# A minibinder at the strand edge of an AsnC-family regulator

A tyrosine projected from a helix of the target, close beside a β-strand whose backbone was open to pairing. The target was an AsnC-family transcriptional regulator from Pseudomonadota, and the binder was a miniprotein of 67 residues. Every structure and outcome described here was computed, and none was tested by experiment.

Target sequence: MDKYDKEILSVLLENGKIQLSELSKKTNLSVSSCQRRVKNLEESGVIESYQAVVNPKLVGMGFQALVFITLSQAAGEKITEFEKALEKISCIIEAHRIFGEQDYVLLVATPDLTAYQEAYDTQLSSLPNIKKVETTLLMKEIIPHRIIL

Starting binder: SPEREYRRALARVGRGFRRLIRFLLARGLDITRIAFYPEDPPRIVVSLANGEVWVVDSRGRITKERQ

Modelled complex:
Amino acid sequence: MDKYDKEILSVLLENGKIQLSELSKKTNLSVSSCQRRVKNLEESGVIESYQAVVNPKLVGMGFQALVFITLSQAAGEKITEFEKALEKISCIIEAHRIFGEQDYVLLVATPDLTAYQEAYDTQLSSLPNIKKVETTLLMKEIIPHRIIL
Amino acid sequence: SPEREYRRALARVGRGFRRLIRFLLARGLDITRIAFYPEDPPRIVVSLANGEVWVVDSRGRITKERQ
């Protein structure tokens, strides 16, 4: 991946729907070079996908929280069973297994705290092998999830 | 059965949690943490920005811990 590919990626990170003619102008590459380079980045998997970035408040998903989970037994089949159960919970938008006293960190999104409470009561509380579930409410997003080149 | 009794306790905790959240939101209090302890008996602990800690016990009772 050369400097021109990096410049193309930088532009696409801001506008994934950009037309090739405008990409050509911004990068000072020919339209055909832009087209070829973008195709190569897609086929190689450097560009994994194109997705809309949505304002959560404007679509009724204004509540977000970090959820830390400690398992009673963090071994073998118990981990597999737990992780499969996480995949079925739609309000979980990210989940990571972490080192330390807590075993997992989740990012959850729901319309509001009441909706989170319902998901908590019906879905999270039924996860297998839980010792503790600790929800930390998010005050403010400072830097959204992104890659900077 | 012990499992049925536990599920009933979870339901009471859930109802108490709902009441507590409504109470705290109505008073404009900022919730910062919610901790669920699913052990028998289950409970929920809610922490506020002002330092208050509120508990929902397995009977669904809401109490404020130390100030």

That tyrosine, target Tyr120, lay against binder Phe36. The binder's first strand paired with the target backbone at Val133, Thr135 and Leu137, while its helix rested on target Leu113 and Gln117. Each variant was made from the best design so far, called the parent, and compared with it.

## The binder's sheet and helix

Variant 1 combined Ala35Ile in the first strand with Ile44Phe in the second. Ala35 had only grazed target Lys132, Val133 and Glu134, and Ile44 had scarcely reached Tyr120. The variant was predicted to bind more tightly and became the parent. Ile35 now lay against target Lys132 and Glu134, Phe44 met Tyr120, and binder Ile31 gained contact with target Leu113. The larger side chains probably filled gaps, although their separate contributions were unknown.

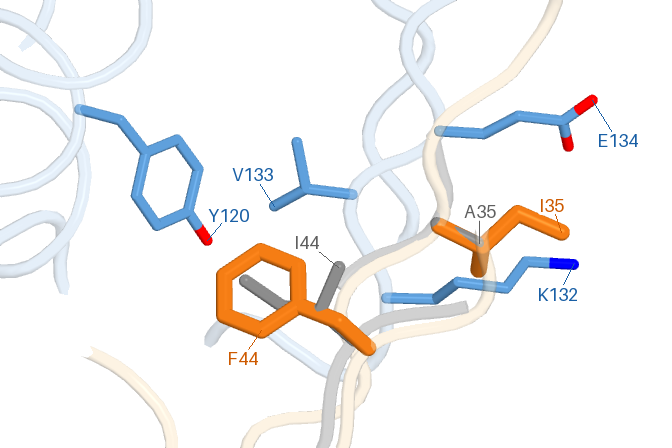
Ala35Ile and Ile44Phe, with old side chains gray, new ones orange, and target Tyr120, Lys132, Val133 and Glu134 blue. The close-ups each come from a single predicted structure, whose polar contacts are dashed; a bond that most other predictions lack is treated as absent in the text.

Variant 2, Phe17Tyr, added a hydroxyl to a ring on the binder helix that rested on target Gln117. Predicted binding was weaker. Tyr17 kept that contact, and binder Glu39 gained a hydrogen bond to target Ser72, so the contacts did not explain the loss.

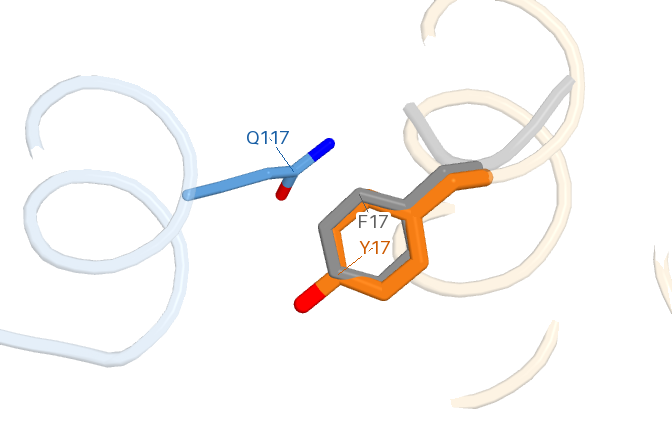
Phe17Tyr beside target Gln117.

Variant 3 made Arg18Tyr in the helix and Arg33Ile in the first strand. Arg18 had touched target Gln117 and formed a salt bridge with Asp121, while Arg33 had lain against target Glu134 and paired with its charge. This variant was predicted to bind more weakly. It could not be placed reliably on the target. Removing the positive partners of two acidic residues was a plausible cause, but neither change was tested alone.

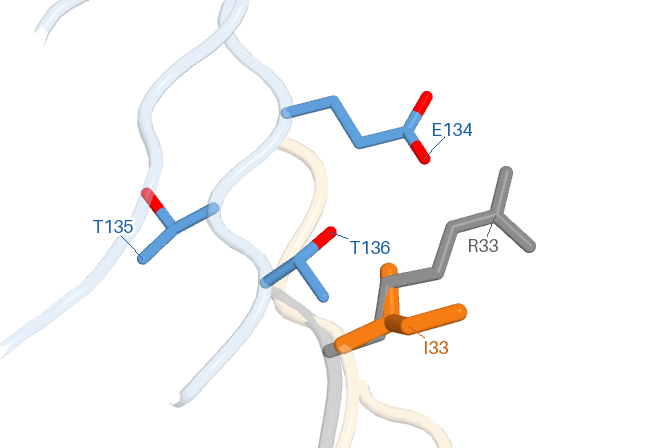
Arg33Ile with target Glu134, Thr135 and Thr136.

Variant 4 brought together Leu25Ser in the helix and Thr32Ile, Ile34Ala and Ile35Leu in the first strand. Leu25 had brushed target Leu113 and Thr114, the backbones of Thr32 and Ile34 had bonded to target Leu137 and Thr135 respectively, and Ile35 had covered target Lys132 and Glu134. Binding was predicted to be far weaker, and no dependable arrangement of the complex emerged. Serine and alanine removed hydrophobic bulk that may have supported the helix and strand, though the loss could not be assigned to one change.

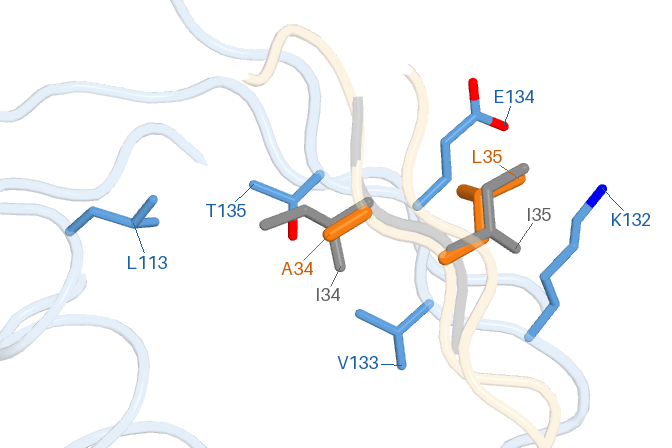
Ile34Ala and Ile35Leu, overlaid on the parent's pose, with target Leu113 and Lys132 through Thr135.

Variant 5 paired Arg18His with Thr32Lys, replacing the salt-bridge partner of target Asp121 and the residue whose backbone bonded to target Leu137. It was predicted to bind far more weakly, and its position on the target was uncertain. Histidine, being shorter than arginine and mostly neutral, was probably a poor partner for aspartate. That reading fitted variant 3, but the new lysine could also have contributed.

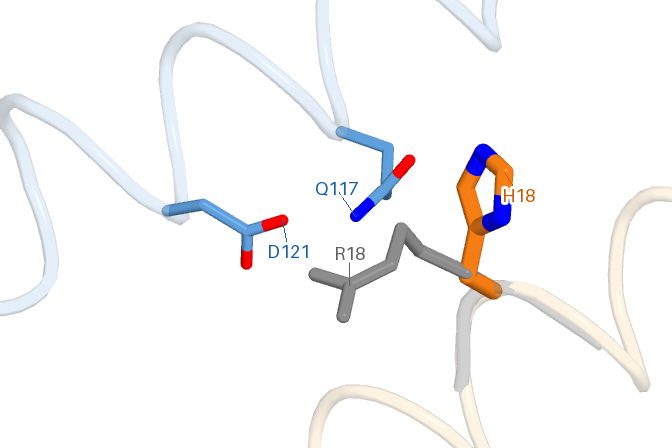
Arg18His, overlaid on the parent's pose, near target Gln117 and Asp121.

## The periphery and the ends of the paired strand

Variant 6 carried Pro2Asp and Tyr6Arg in the helix, Ser47Thr in the second strand and Lys64Gly in the fourth. None of the old residues had touched the target consistently. The prediction was for weaker binding. The replacements made no lasting contact either, so the interface offered no explanation; an effect on the binder's own fold was possible.

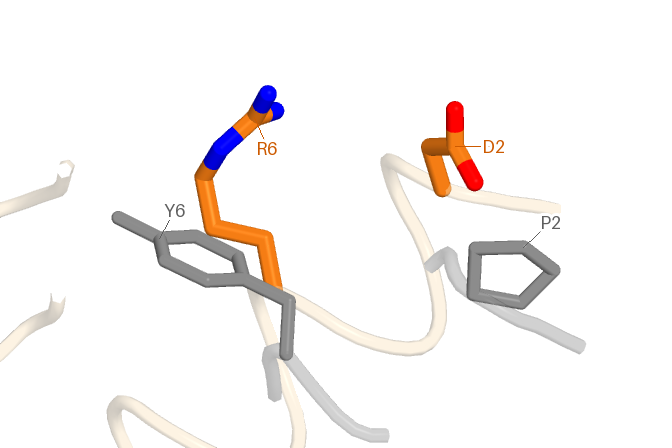
Pro2Asp and Tyr6Arg, with no target residue near enough to be drawn.

Variant 7 made Arg27Asn, Ile31Pro, Thr32Val and Arg33Lys, running from the helix through the loop into the first strand. Arg27 had made no lasting contact, Ile31 had touched target Leu113 and Leu137, Thr32 had bonded to the Leu137 backbone, and Arg33 had bridged to target Glu134. It was predicted to bind about as tightly as the parent, which was retained. Asn27 stayed out of the interface and Val32 preserved the backbone bond. Pro31 kept only Leu113, and Lys33 touched Glu134 without a salt bridge. Either the lost contacts mattered little here or other effects offset them.

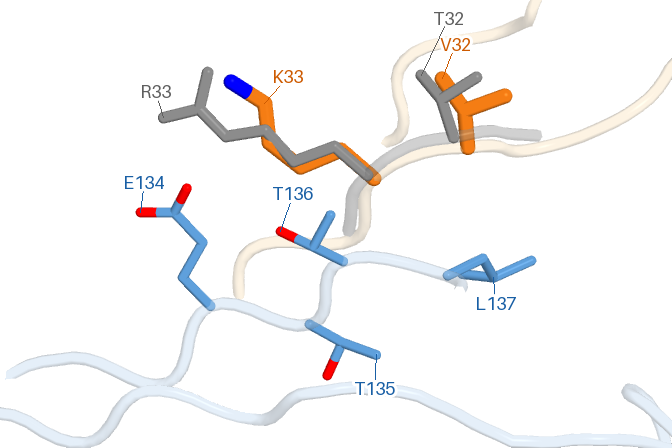
Arg33Lys and Thr32Val opposite target Glu134 through Leu137.

Variant 8, Pro38Ala, altered the loop just after the first strand, where proline had nestled against target Ile130 and Lys131. It was predicted to bind more tightly and was carried forward as the parent. Ala38 kept both contacts and added a backbone hydrogen bond with Lys131, although binder Ile31 lost touch with target Leu137. Proline lacks an amide hydrogen and restricts the backbone, so its replacement probably let the strand pairing extend further.

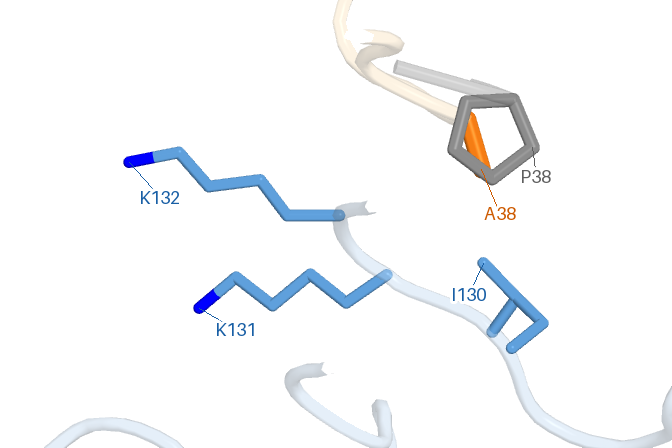
Pro38Ala next to target Ile130, Lys131 and Lys132.

## The two faces of the paired strand

Side chains alternate between the faces of a β-strand, so binder positions 33 and 35 lay beside charged target residues, while position 36 faced a more hydrophobic surface. Variant 9, Phe36Ile, replaced the ring that sat against target Tyr120 and Val133. It was predicted to bind more weakly. Ile36 retained both contacts and the backbone bond to Val133, and binder Glu39 gained contact with target Lys131. The smaller, branched side chain presumably filled the space less well than a flat aromatic ring.

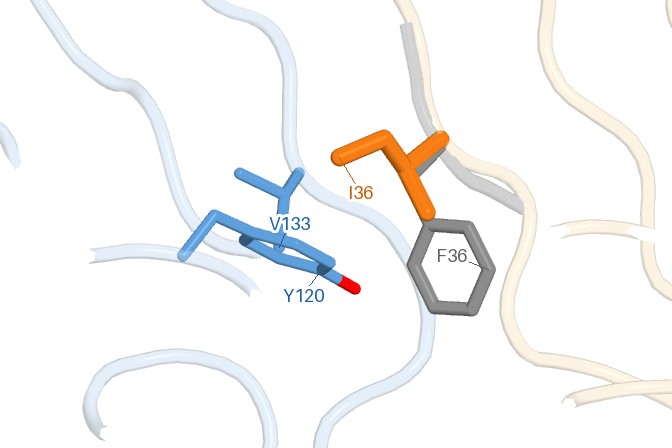
Phe36Ile with target Tyr120 and Val133.

Variant 10 combined Ile21Leu, Arg33Ser, Val53Thr and Trp54Tyr. Ile21, in the helix, had touched target Leu113, and Arg33 had paired with target Glu134; the other two, in the third strand, had no regular target partner. Modelled binding weakened. Leu21 met target Gln117 instead, Ser33 only skimmed target Thr135 and Thr136, and positions 53 and 54 remained outside the interface. The lost salt bridge and the shifted helix contact were both possible causes.

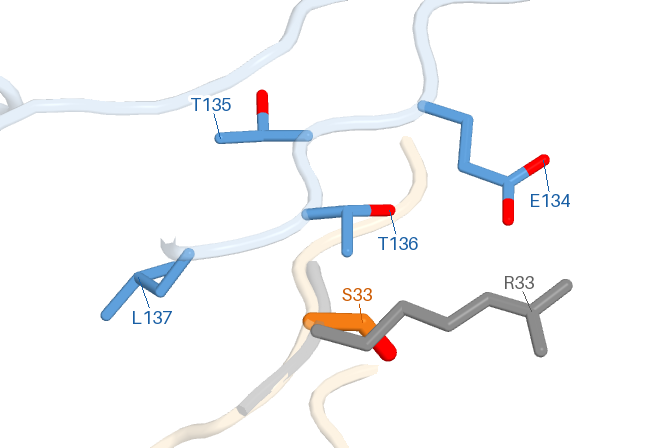
Arg33Ser opposite target Glu134 through Leu137.

Variant 11, Ile35Leu, moved the branch point of the side chain spanning target Lys132 and Glu134. The result was weaker predicted binding, with Leu35 contacting only Glu134. Because the two residues are isomers, shape was the likely reason: β-branched isoleucine favors a strand conformation and seemed better placed to cover the carbon stems of both charged neighbors.

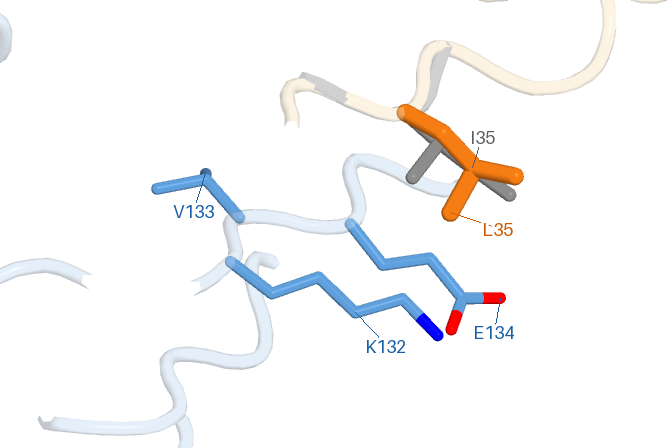
Ile35Leu beside target Lys132, Val133 and Glu134.

Variant 12 made Arg33Ile and Phe36Lys, replacing the partner of target Glu134 on one face and the ring against target Tyr120 and Val133 on the other. It was predicted to bind far more weakly. Ile33 hardly reached the target strand. Lys36 kept Tyr120 and the backbone bond but no longer packed against Val133, and binder Ile31 lost target Leu113. The variant probably suffered both from removing a paired charge and from putting a charge in hydrophobic surroundings.

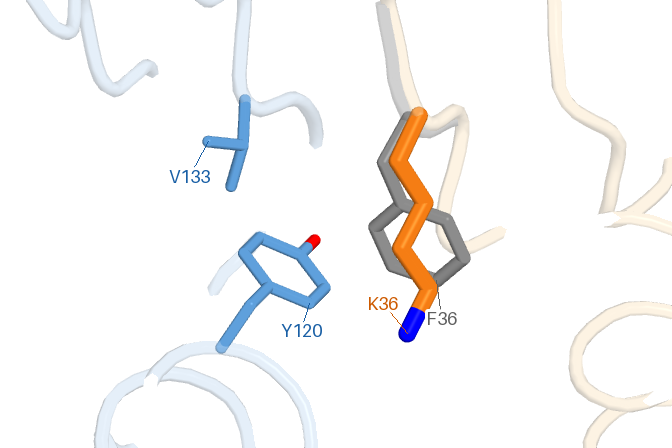
Phe36Lys with target Tyr120 and Val133.

Variant 13, Ile35His, put an imidazole where isoleucine had lain across target Lys132 and Glu134. Predicted binding became far weaker. His35 touched only Glu134, and binder Arg33 lost both its packing and its salt bridge with that residue. This disturbance of a neighbor may explain why histidine cost more than leucine.

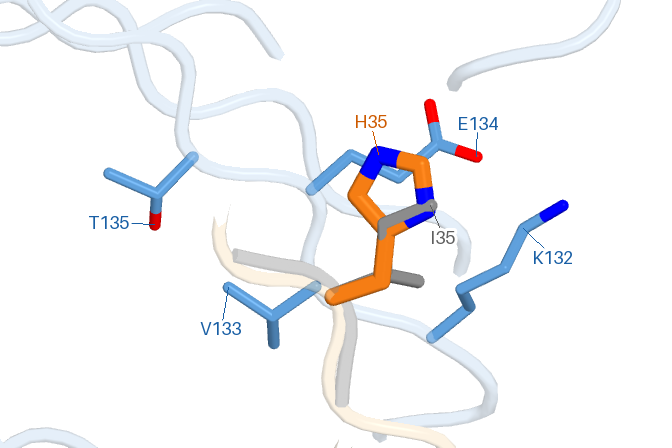
Ile35His opposite target Lys132 through Thr135.

## The loop between helix and strand, and its neighbors

Variant 14, Ile31Val, trimmed one carbon from the loop residue touching target Leu113. Predicted binding was essentially unchanged, and the parent stayed. Val31 still reached Leu113, suggesting that the extra carbon added little.

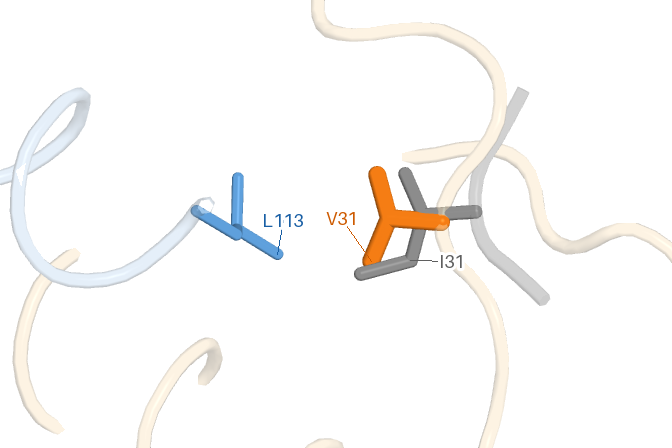
Ile31Val beside target Leu113.

Variant 15 made Arg33Val, Ile34Val and Tyr37Phe in the first strand and Glu39Arg in the following loop. Arg33 had bridged to target Glu134, Ile34 had bonded to the backbone of target Thr135, Tyr37 had leaned on target Lys132, and Glu39 had grazed target Lys131. The variant was predicted to bind far more weakly. Val34, Phe37 and Arg39 preserved those contacts, but Val33 made only glancing contact with the target strand. The missing salt bridge was the most visible suspect, although the other changes could have added to the loss.

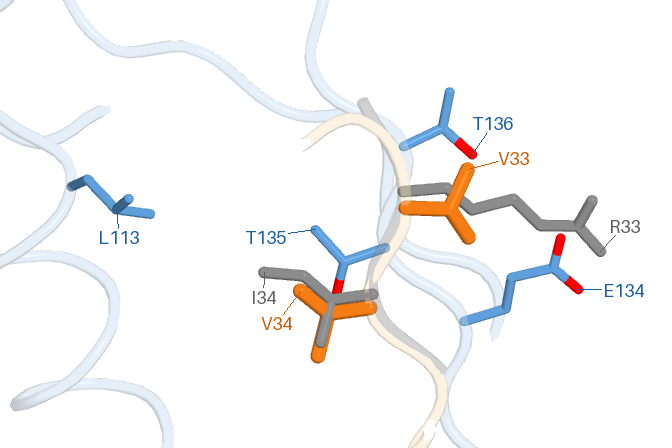
Arg33Val and Ile34Val with target Leu113, Glu134, Thr135 and Thr136.

Variant 16 combined Leu25Val, Ile31Val, Thr32Val and Arg33Lys. In the parent, Leu25 and Ile31 had both touched target Leu113, Thr32 had bonded to the backbone of target Leu137, and Arg33 had paired with target Glu134. It was predicted to bind more tightly, and all four changes were kept. Each contact survived, including the salt bridge now made by Lys33, and binder Ile34 gained contact with target Tyr116. The smaller valines may have let this region settle closer to the target. Ile31Val alone had been neutral, as had variant 7, which included Thr32Val and Arg33Lys, so only the combination could be credited.

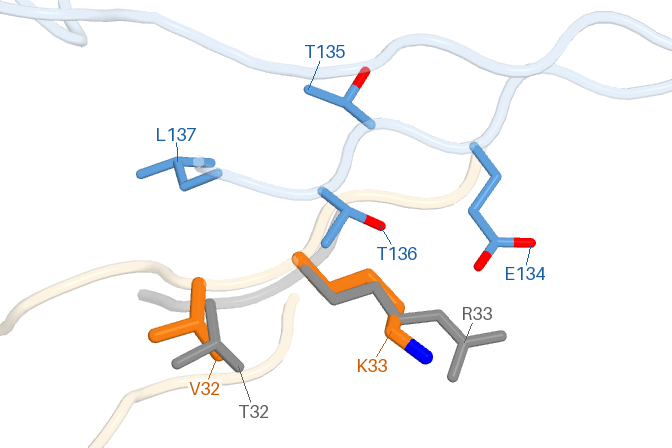
Arg33Lys and Thr32Val alongside target Glu134 through Leu137.

## The whole interface

Variant 16 was the best design overall, with a confidently modelled interface, and it was predicted to bind far more tightly than the starting binder. It carried Leu25Val, Ile31Val, Thr32Val, Arg33Lys, Ala35Ile, Pro38Ala and Ile44Phe.

Final binder: SPEREYRRALARVGRGFRRLIRFLVARGLDVVKIIFYAEDPPRFVVSLANGEVWVVDSRGRITKERQ

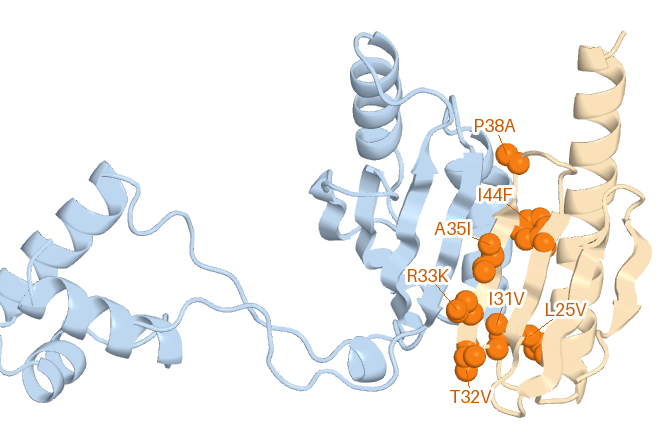
The final complex, with the target pale blue, the binder pale orange and side chains that differ from the start as orange spheres.

The predictions favored a binder strand whose backbone paired through positions 32, 34, 36 and 38 with target Leu137, Thr135, Val133 and Lys131, with alanine preferred to proline at 38. On one face they favored a long, positive side chain at 33 for target Glu134 and isoleucine at 35 across Lys132 and Glu134. On the other they favored phenylalanine at 36 against target Tyr120, accompanied in the best design by Phe44, with Ile34 meeting target Tyr116.

Along the helix and loop, the favored design had Phe17 against target Gln117 and Tyr120, Arg18 paired with target Asp121, and aliphatic residues at 21, 25 and 31 around target Leu113. The predictions argued against tyrosine at 17, leucine or histidine at 35, and isoleucine at 36. With less certainty, because those changes came in groups, they also argued against a charge at 36 and against removing the positive charge at 18 or 33.